The binder covered a largely helical surface on a UPF0033 domain-containing protein from Sulfolobaceae, where methionines and aromatic rings lay among glutamates and lysines. The binder itself was a nanobody of 120 residues.

Target sequence: MKVIKADGVCPMVVMDVFKEWNSLSEGQQEEILISTDWEAAALELEKWCKETGNEYEGYNKEGDRFNVKIRLVKKQLI

Starting nanobody: DVQLVESGGGLVQAGGSLRLSCAASGFISDFAIDYWGRQAPGKGREWVSGIHVSYGLIAYASSVKGRFTISRDNAKNTLYLQMNNLKPEDTALYYCARWLGDGGVAYQYWGQGTQVTVSS

Here is the predicted structure of the unmutated complex.
Amino acid sequence: MKVIKADGVCPMVVMDVFKEWNSLSEGQQEEILISTDWEAAALELEKWCKETGNEYEGYNKEGDRFNVKIRLVKKQLI
Amino acid sequence: DVQLVESGGGLVQAGGSLRLSCAASGFISDFAIDYWGRQAPGKGREWVSGIHVSYGLIAYASSVKGRFTISRDNAKNTLYLQMNNLKPEDTALYYCARWLGDGGVAYQYWGQGTQVTVSS
């Protein structure tokens, strides 16, 4: 499982996740863990997943960091 | 219906500058990302720089950071790439793109591209 350490400001986390999504081939799925200082990033990623058809699996807090688990889904384009 | 049309490419000497424009139209979602990519002859596509349209947040590939500046004029719906201190390795077809989600589906749209050639 790939780990993305997102040390930027909260909205930059979405850009990092998009770059990983973009690297996938059509029909591929990838489970990733996003490590962030920002709980707001975990909430923003849930909205992102709903809009884009990616799967949000939740987050936990470990010390001062939040670990967000997402399954990236690159569906075949119609 | 998203459409993207690039302009501003050309031939420039190493160390020179160019400003690319991308006239965009069509749908923009909450998480739309407008970006520039490039493709050198015989090579794969390389992501160059992108902007999260709603938040205005910007990212650069390490190869262009400090030399290239992306911006967006929201009133004109136009994406820009200011390219300074150009090098021969920057020679490529430059294209703009829009990535967005709608109704639980991700979409990606591409322009035709504009050629940038940097001579030594």
């Amino acid at each position: 499982m790939k780990v993305i350490k997102a040390d930027g400001v909260c909205p930059m986390v979405v850009m990092d996740v998009f770059k990983e999504w973009n690297s996938l081939s059509e029909g591929q799925q990838e489970e990733i863990l996003i490590s962030t200082d920002w709980e707001a990033a975990a909430l923003e990623l849930e909205k992102w997943c709903k809009e884009t058809g990616n799967e949000y699996e939740g987050y936990n807090k470990e010390g001062d960091r939040f670990n967000v688990k997402i399954r990236l889904v690159k569906k075949q384009l119609i | 219906d998203v459409q993207l049309v690039e302009s501003g490419g050309g031939l420039v000497q190493a160390g020179g500058s160019l400003r690319l424009s991308c006239a965009a139209s069509g749908f923009i979602s909450d998480f739309a990302i407008d970006y520039w990519g490039r493709q050198a002859p015989g090579k794969g596509r390389e992501w160059v720089s992108g902007i999260h349209v709603s938040y205005g947040l910007i990212a650069y590939a390490s190869s262009v950071k400090g030399r290239f500046t992306i911006s967006r004029d929201n009133a004109k719906n136009t994406l820009y790439l200011q390219m300074n201190n150009l090098k021969p390795e920057d020679t490529a077809l430059y294209y703009c793109a829009r990535w967005l989600g709608d109704g639980g589906v991700a979409y990606q749209y591409w322009g035709q591209g504009t050629q940038v050639t940097v001579s030594s």

All structures and effects on binding described here were predicted by computation, not measured.

At the start, the binder's Phe31 in CDR1 lay against target Val14, Glu44, Lys47, Trp48 and Glu51. From CDR2, binder His52 met target Val14, while binder Tyr55 and Leu57 flanked target Pro11. CDR3 placed its Trp99 among the target's aromatic residues and formed backbone hydrogen bonds with target Glu51 and Gly53. Each step was made on, and compared with, the best design so far, called the reference.

The first step, D102E in CDR3, left predicted binding about the same. Binder Asp102 had only grazed target Glu51, whereas Glu102 formed a backbone hydrogen bond with it. Elsewhere, binder Tyr55 lost its packing against target Glu44, which may have offset the gain. The starting design remained the reference.

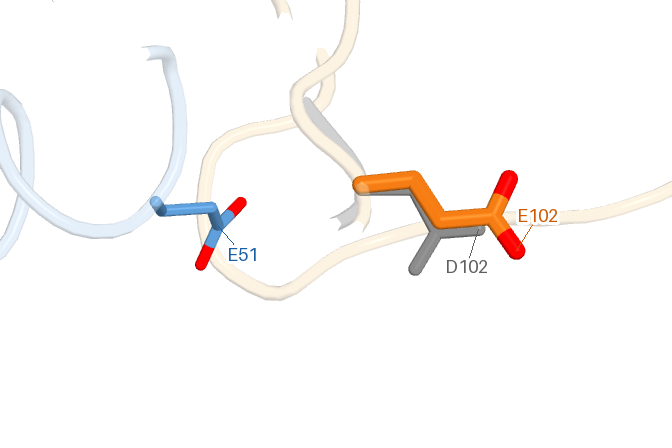
D102E beside target Glu51, with the old side chain in gray, the new one in orange and the target in blue. These views use one predicted model apiece and draw its polar contacts as dashes; the text follows the consensus of the predictions, so the two can differ.

W99F, also in CDR3, was predicted to strengthen binding greatly. Phenylalanine kept the tryptophan's partners, target Phe18, Trp21, Trp48 and Thr52. In addition, binder Val105 gained a backbone hydrogen bond to target Glu51, and binder Ala106 settled against target Thr52. The smaller ring probably fitted this aromatic patch better and let the loop lie closer. This variant became the reference.

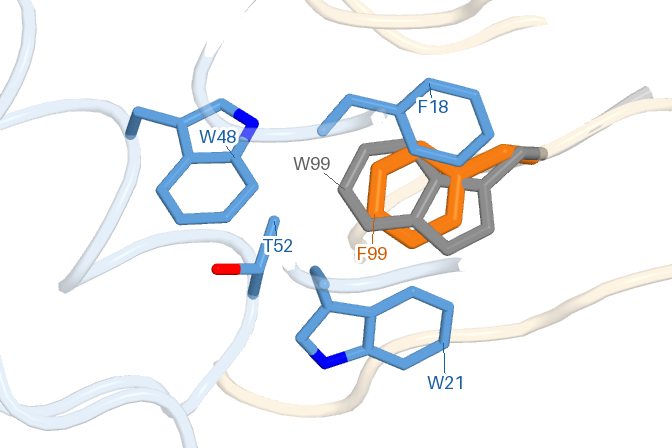
W99F among target Phe18, Trp21, Trp48 and Thr52.

For S29P in CDR1, the predicted effect was strongly negative. Binder Ser29 only brushed target Glu51 in the reference, and proline made no lasting contact. Nearby, binder Phe31 came away from target Val14 and Glu44. Proline restricts the backbone, so it may have changed how the loop presented that ring.

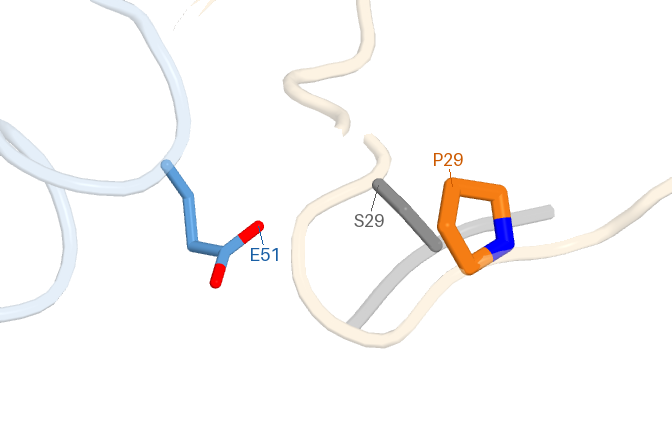
S29P near target Glu51.

S29M was predicted to weaken binding sharply as well. Methionine found no stable partner, binder Phe31 again lost target Val14 and Glu44, and binder Ala106 lost its packing on target Thr52. Since a flexible residue also fared badly, rigidity alone was an unlikely explanation. The loop may have needed the small, polar serine, which was kept.

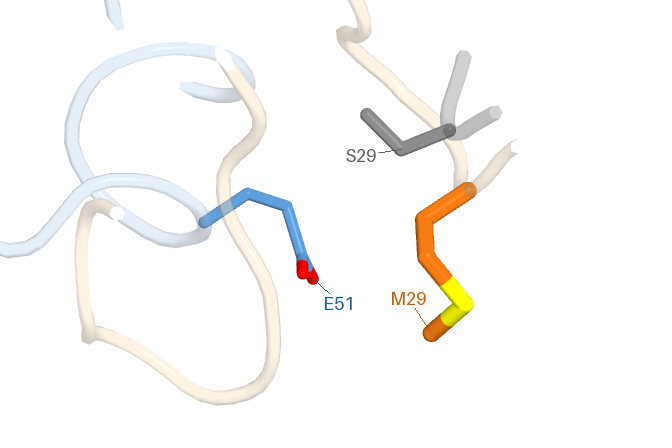
S29M near target Glu51.

The predicted effect of V105I in CDR3 was neutral. Both residues bonded to target Glu51 backbone to backbone, an interaction that an extra side-chain carbon need not disturb. Binder Leu57 picked up a contact with target Val9 without evident benefit, and the edit was not carried forward.

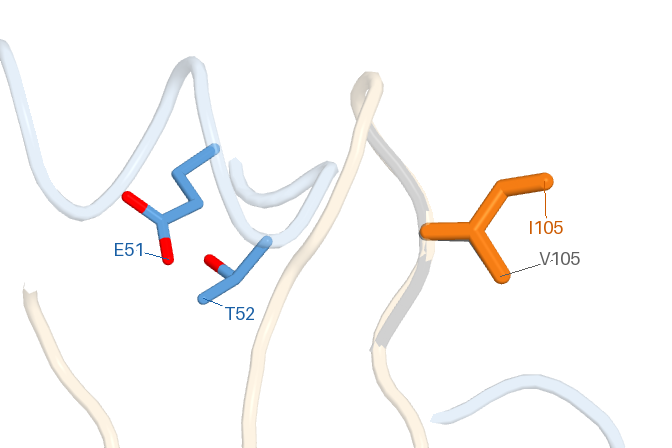
V105I with target Glu51 and Thr52.

The next step combined L57I, G101A and D102S, with a large negative predicted effect. Binder Ile57 still covered target Pro11 and Met12, and binder Ala101 pressed against target Glu51 and Thr52, which glycine had scarcely reached. Binder Ser102 removed a negative charge near target Glu51 but gave up the backbone hydrogen bond to it. Packing also vanished between binder Phe31 and target Val14 and Glu44, and between binder Ala106 and target Thr52. This step could not separate the edits, and none was kept.

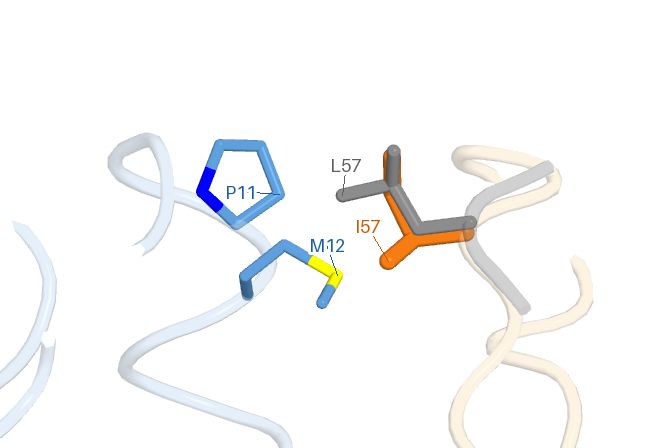
L57I against target Pro11 and Met12.

Together, F31E, G101N and G104L were predicted to weaken binding severely. The variant had no reliable bound arrangement, so only the old contacts could guide an explanation. Binder Phe31 had spanned a patch including target Glu44 and Glu51, where another glutamate could be repelled. Binder Gly101 and Gly104 had both lain by target Glu51, possibly with little room for side chains.

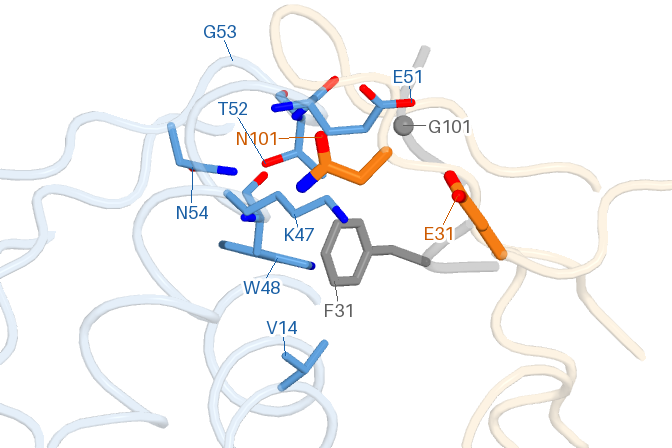
F31E and G101N, overlaid on the reference pose, with target Val14, Lys47, Trp48, Glu51, Thr52, Gly53 and Asn54.

Y35E in CDR1 had a strongly negative predicted effect. Binder Tyr35 had rested on target Phe18, and the variant could not be placed on the target with confidence. A likely reason was that glutamate removed ring-to-ring packing and put a charge beside a nonpolar surface.

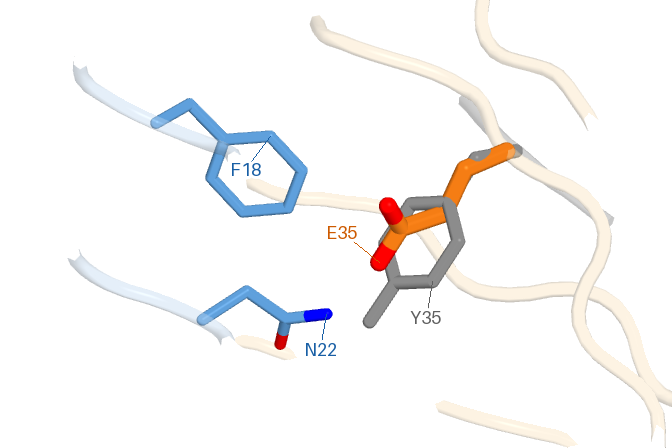
Y35E, overlaid on the reference pose, with target Phe18 and Asn22.

With Y55G in CDR2, predicted binding weakened greatly. Binder Tyr55 had covered target Pro11 and hydrogen-bonded to target Glu44. Glycine held neither contact, and binder Phe31 also slipped off target Val14. Removing the whole side chain may have both bared the surface and loosened the loop.

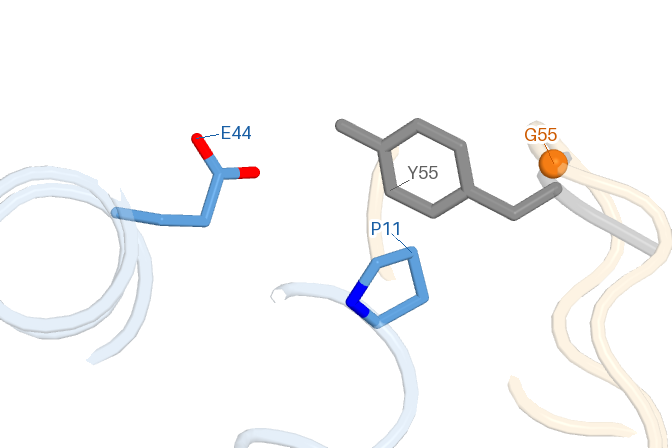
Y55G with target Pro11 and Glu44.

A59I in CDR2 was predicted to weaken binding. Binder Ala59 had just reached target Met12 and Met15, whereas isoleucine packed against both and against target Lys19. Binder His52 also gained contact with target Met15. These added contacts did not explain the result, a reminder that more contact need not mean a better fit.

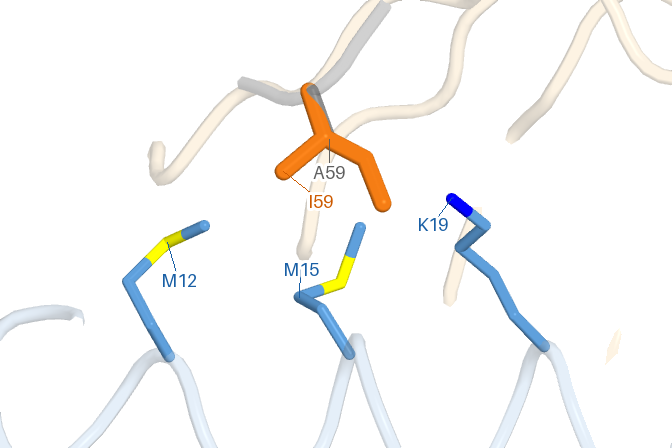
A59I with target Met12, Met15 and Lys19.

For H52F, G104Y and A106H in combination, the predicted effect was strongly negative, and no dependable complex emerged. In the reference, binder His52 met target Val14, binder Gly104 bonded to the backbone of target Glu51 and Gly53, and binder Ala106 lay against target Trp21 and Thr52, with a backbone bond to the latter. Bulky rings might have disrupted this close approach of CDR3, although no edit was isolated.

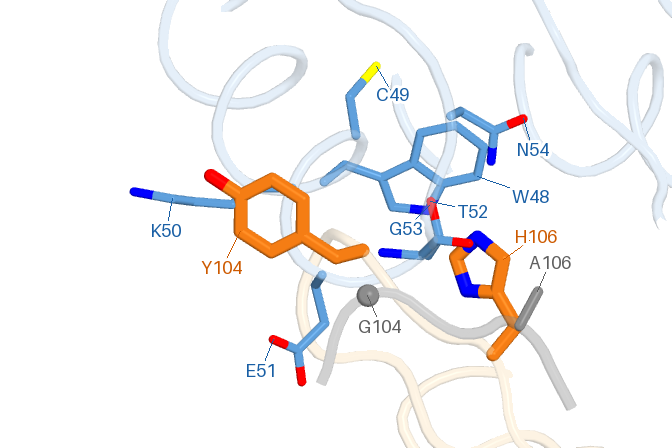
A106H and G104Y, overlaid on the reference pose, with target Trp48 through Asn54.

G101A on its own was predicted to weaken binding greatly. Binder Gly101 had lightly touched target Glu51 and Thr52, and adding just a methyl group left the binding mode uncertain. The loop may have required a tight fit or a backbone shape most accessible to glycine. That would agree with the earlier combinations that put alanine or asparagine here.

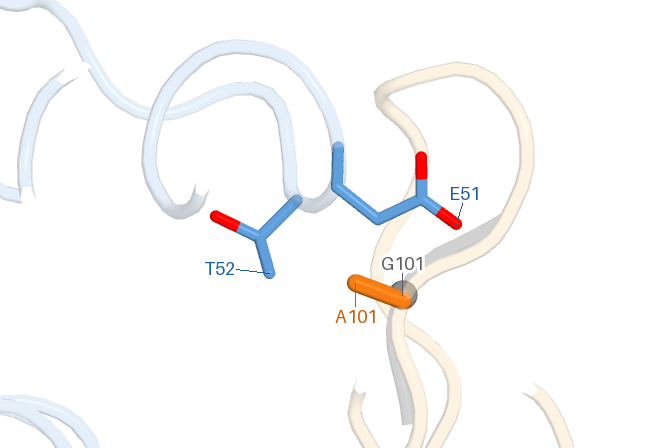
G101A, overlaid on the reference pose, with target Glu51 and Thr52.

H52I in CDR2 had a positive predicted effect. Binder His52 had leaned on target Val14, while isoleucine packed against target Met15 instead. A branched hydrocarbon plausibly suited the flexible, nonpolar methionine better than a polar ring suited this patch. The edit joined W99F in the reference.

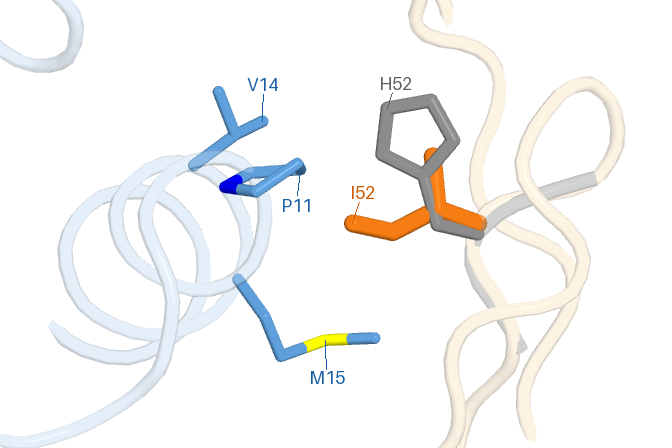
H52I with target Pro11, Val14 and Met15.

A step combining G50K, L57Y and A59V in CDR2 was predicted to weaken binding sharply. Binder Gly50 and Ala59 had sat by target Met15, and binder Leu57 on target Pro11 and Met12. The new contacts could not be modelled reliably. Every edit added bulk, and lysine added charge, so crowding of this nonpolar patch was a possible cause.

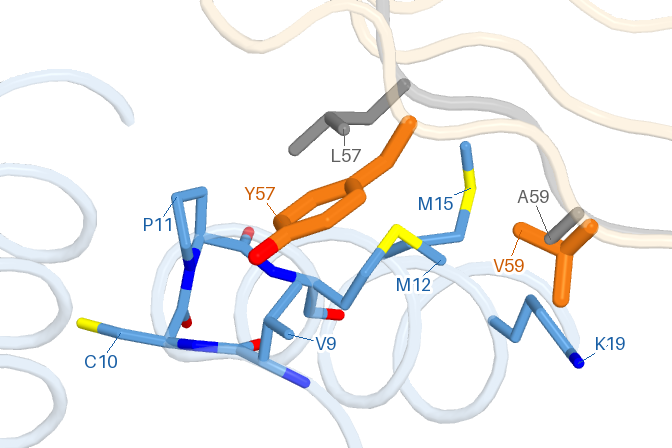
L57Y and A59V, overlaid on the reference pose, with target Val9, Cys10, Pro11, Met12, Met15 and Lys19.

The predicted effect of F31M, L57F and I58L was negative. Binder Met31 retained target Val14, Lys47 and Trp48 but exchanged Glu51 for Glu44. Binder Phe57 added target Val9 to Pro11 and Met12, while binder Leu58 lost a faint contact with target Met12. Binder Trp47 and Ile52 gained packing, and binder Asp30 no longer sat near the like charge of target Glu51. These mostly favorable-looking changes did not account for the decline, and the reference stood.

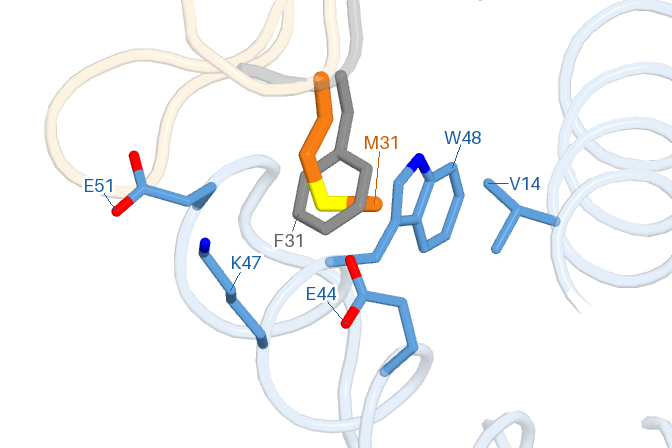
F31M with target Val14, Glu44, Lys47, Trp48 and Glu51.

Made together, D30E, Y55D and L57T were predicted to strengthen binding. Binder Glu30 lay near target Glu44 rather than Glu51, trading one like-charged neighbor for another. Binder Asp55 only skimmed target Pro11, which tyrosine had covered, and binder Thr57 preserved leucine's contacts with target Pro11 and Met12. Binder Phe31 lost target Val14, so that loss alone probably did not explain the earlier setbacks. The contacts gave no clear reason for the gain, and the edits entered the reference as a group.

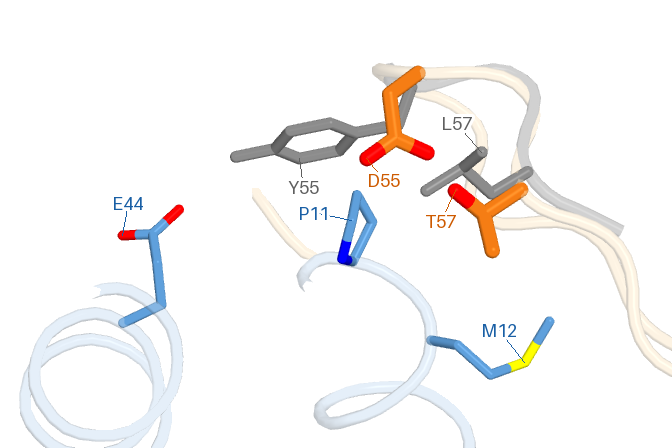
L57T and Y55D with target Pro11, Met12 and Glu44.

D55I, A59L and F99S jointly had a large negative predicted effect, leaving no trustworthy bound structure. Binder Phe99 had lain against target Phe18, Trp21, Trp48 and Thr52, a patch serine was probably too small and polar to fill. Leucine may also have crowded target Met12 and Met15, where binder Ala59 already fitted. Binder Asp55 had made only glancing contact with target Pro11, but its replacement could have contributed too.

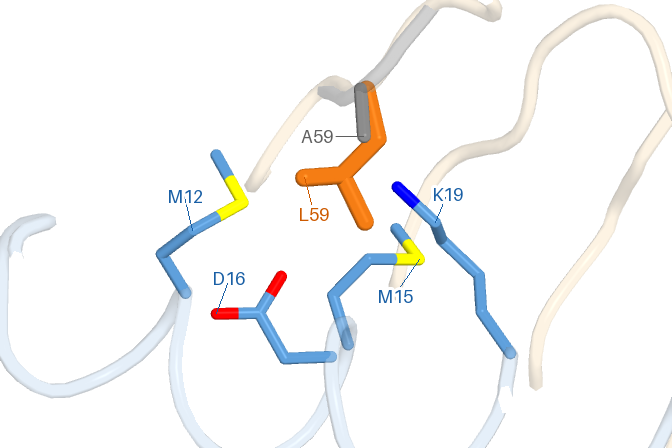
A59L, overlaid on the reference pose, with target Met12, Met15, Asp16 and Lys19.

V105I, tried on the updated reference, again left predicted binding essentially unchanged. The backbone hydrogen bond to target Glu51 persisted, suggesting that the site hardly distinguished these similar side chains. Valine stayed.

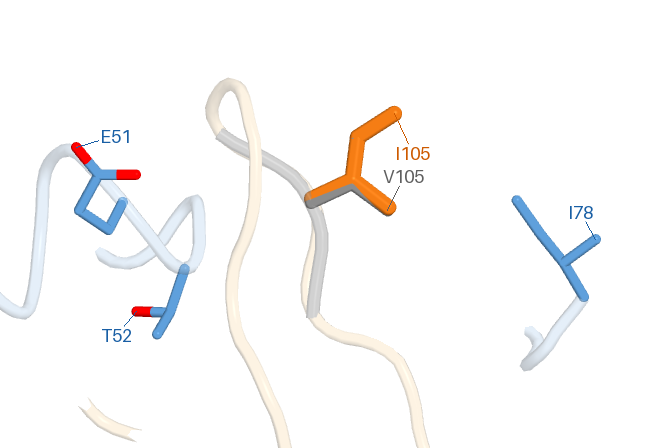
V105I with target Glu51, Thr52 and Ile78.

The combination of I52Q, T57A and G104Y was predicted to weaken binding greatly. Binder Gln52 only grazed target Pro11, Val14 and Met15, giving up isoleucine's packing, and binder Ala57 kept target Pro11 but lost Met12. Binder Tyr104 exchanged glycine's backbone bonds to target Glu51 and Gly53 for loose contacts. Binder Val105 also lost its bond to target Glu51. New bonds from binder Phe31 and Gly103 to that glutamate, and packing of binder Asp55 on target Pro11, apparently did not compensate. None of these edits was kept.

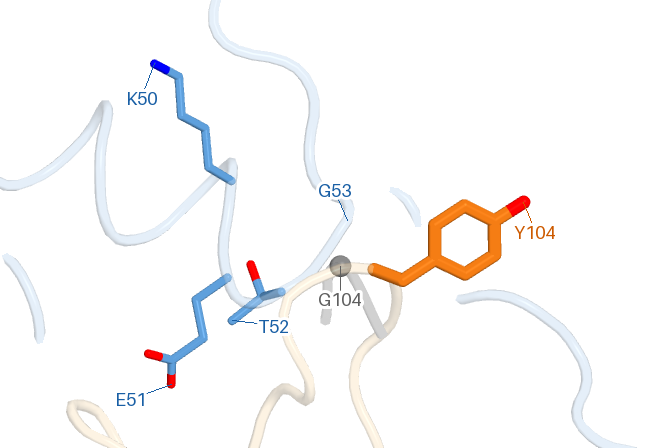
G104Y with target Lys50, Glu51, Thr52 and Gly53.

The best design overall carried D30E, H52I, Y55D, L57T and W99F. It was predicted to bind far better than the start, with a confidently modelled interface.

Final nanobody: DVQLVESGGGLVQAGGSLRLSCAASGFISEFAIDYWGRQAPGKGREWVSGIIVSDGTIAYASSVKGRFTISRDNAKNTLYLQMNNLKPEDTALYYCARFLGDGGVAYQYWGQGTQVTVSS

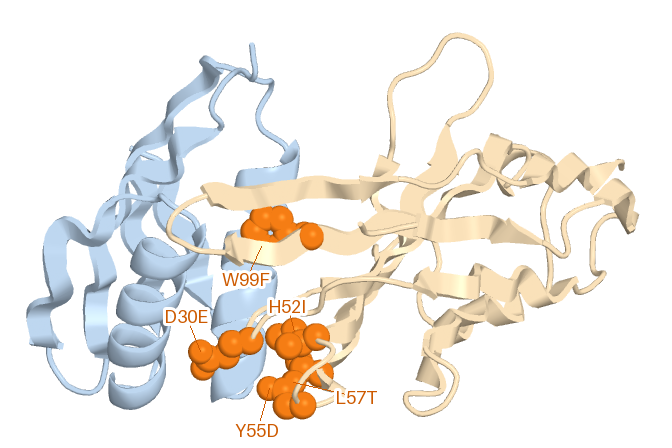
The whole final complex, with the target in pale blue, the binder in pale orange and side chains that differ from the start as orange spheres.

Against this target, the predictions favored well-fitted aromatic rings: binder Phe99 rather than tryptophan among target Phe18, Trp21 and Trp48, binder Tyr35 on target Phe18 and, on less direct evidence, binder Phe31 across target Lys47, Trp48 and Glu51. Over target Pro11, Met12 and Met15, they favored modestly sized side chains, namely binder Ile52, Ala59 and Thr57, the threonine being supported only together with binder Glu30 and Asp55. Around target Glu51, Thr52 and Gly53, CDR3 engaged largely through its backbone, and the best design kept binder Gly101, Gly104 and Ala106 small. The predictions argued against adding bulk at those positions or at binder position 59, replacing binder Ser29 with proline or methionine, reducing binder position 55 to glycine, and exchanging the central aromatic rings for charged or small polar side chains.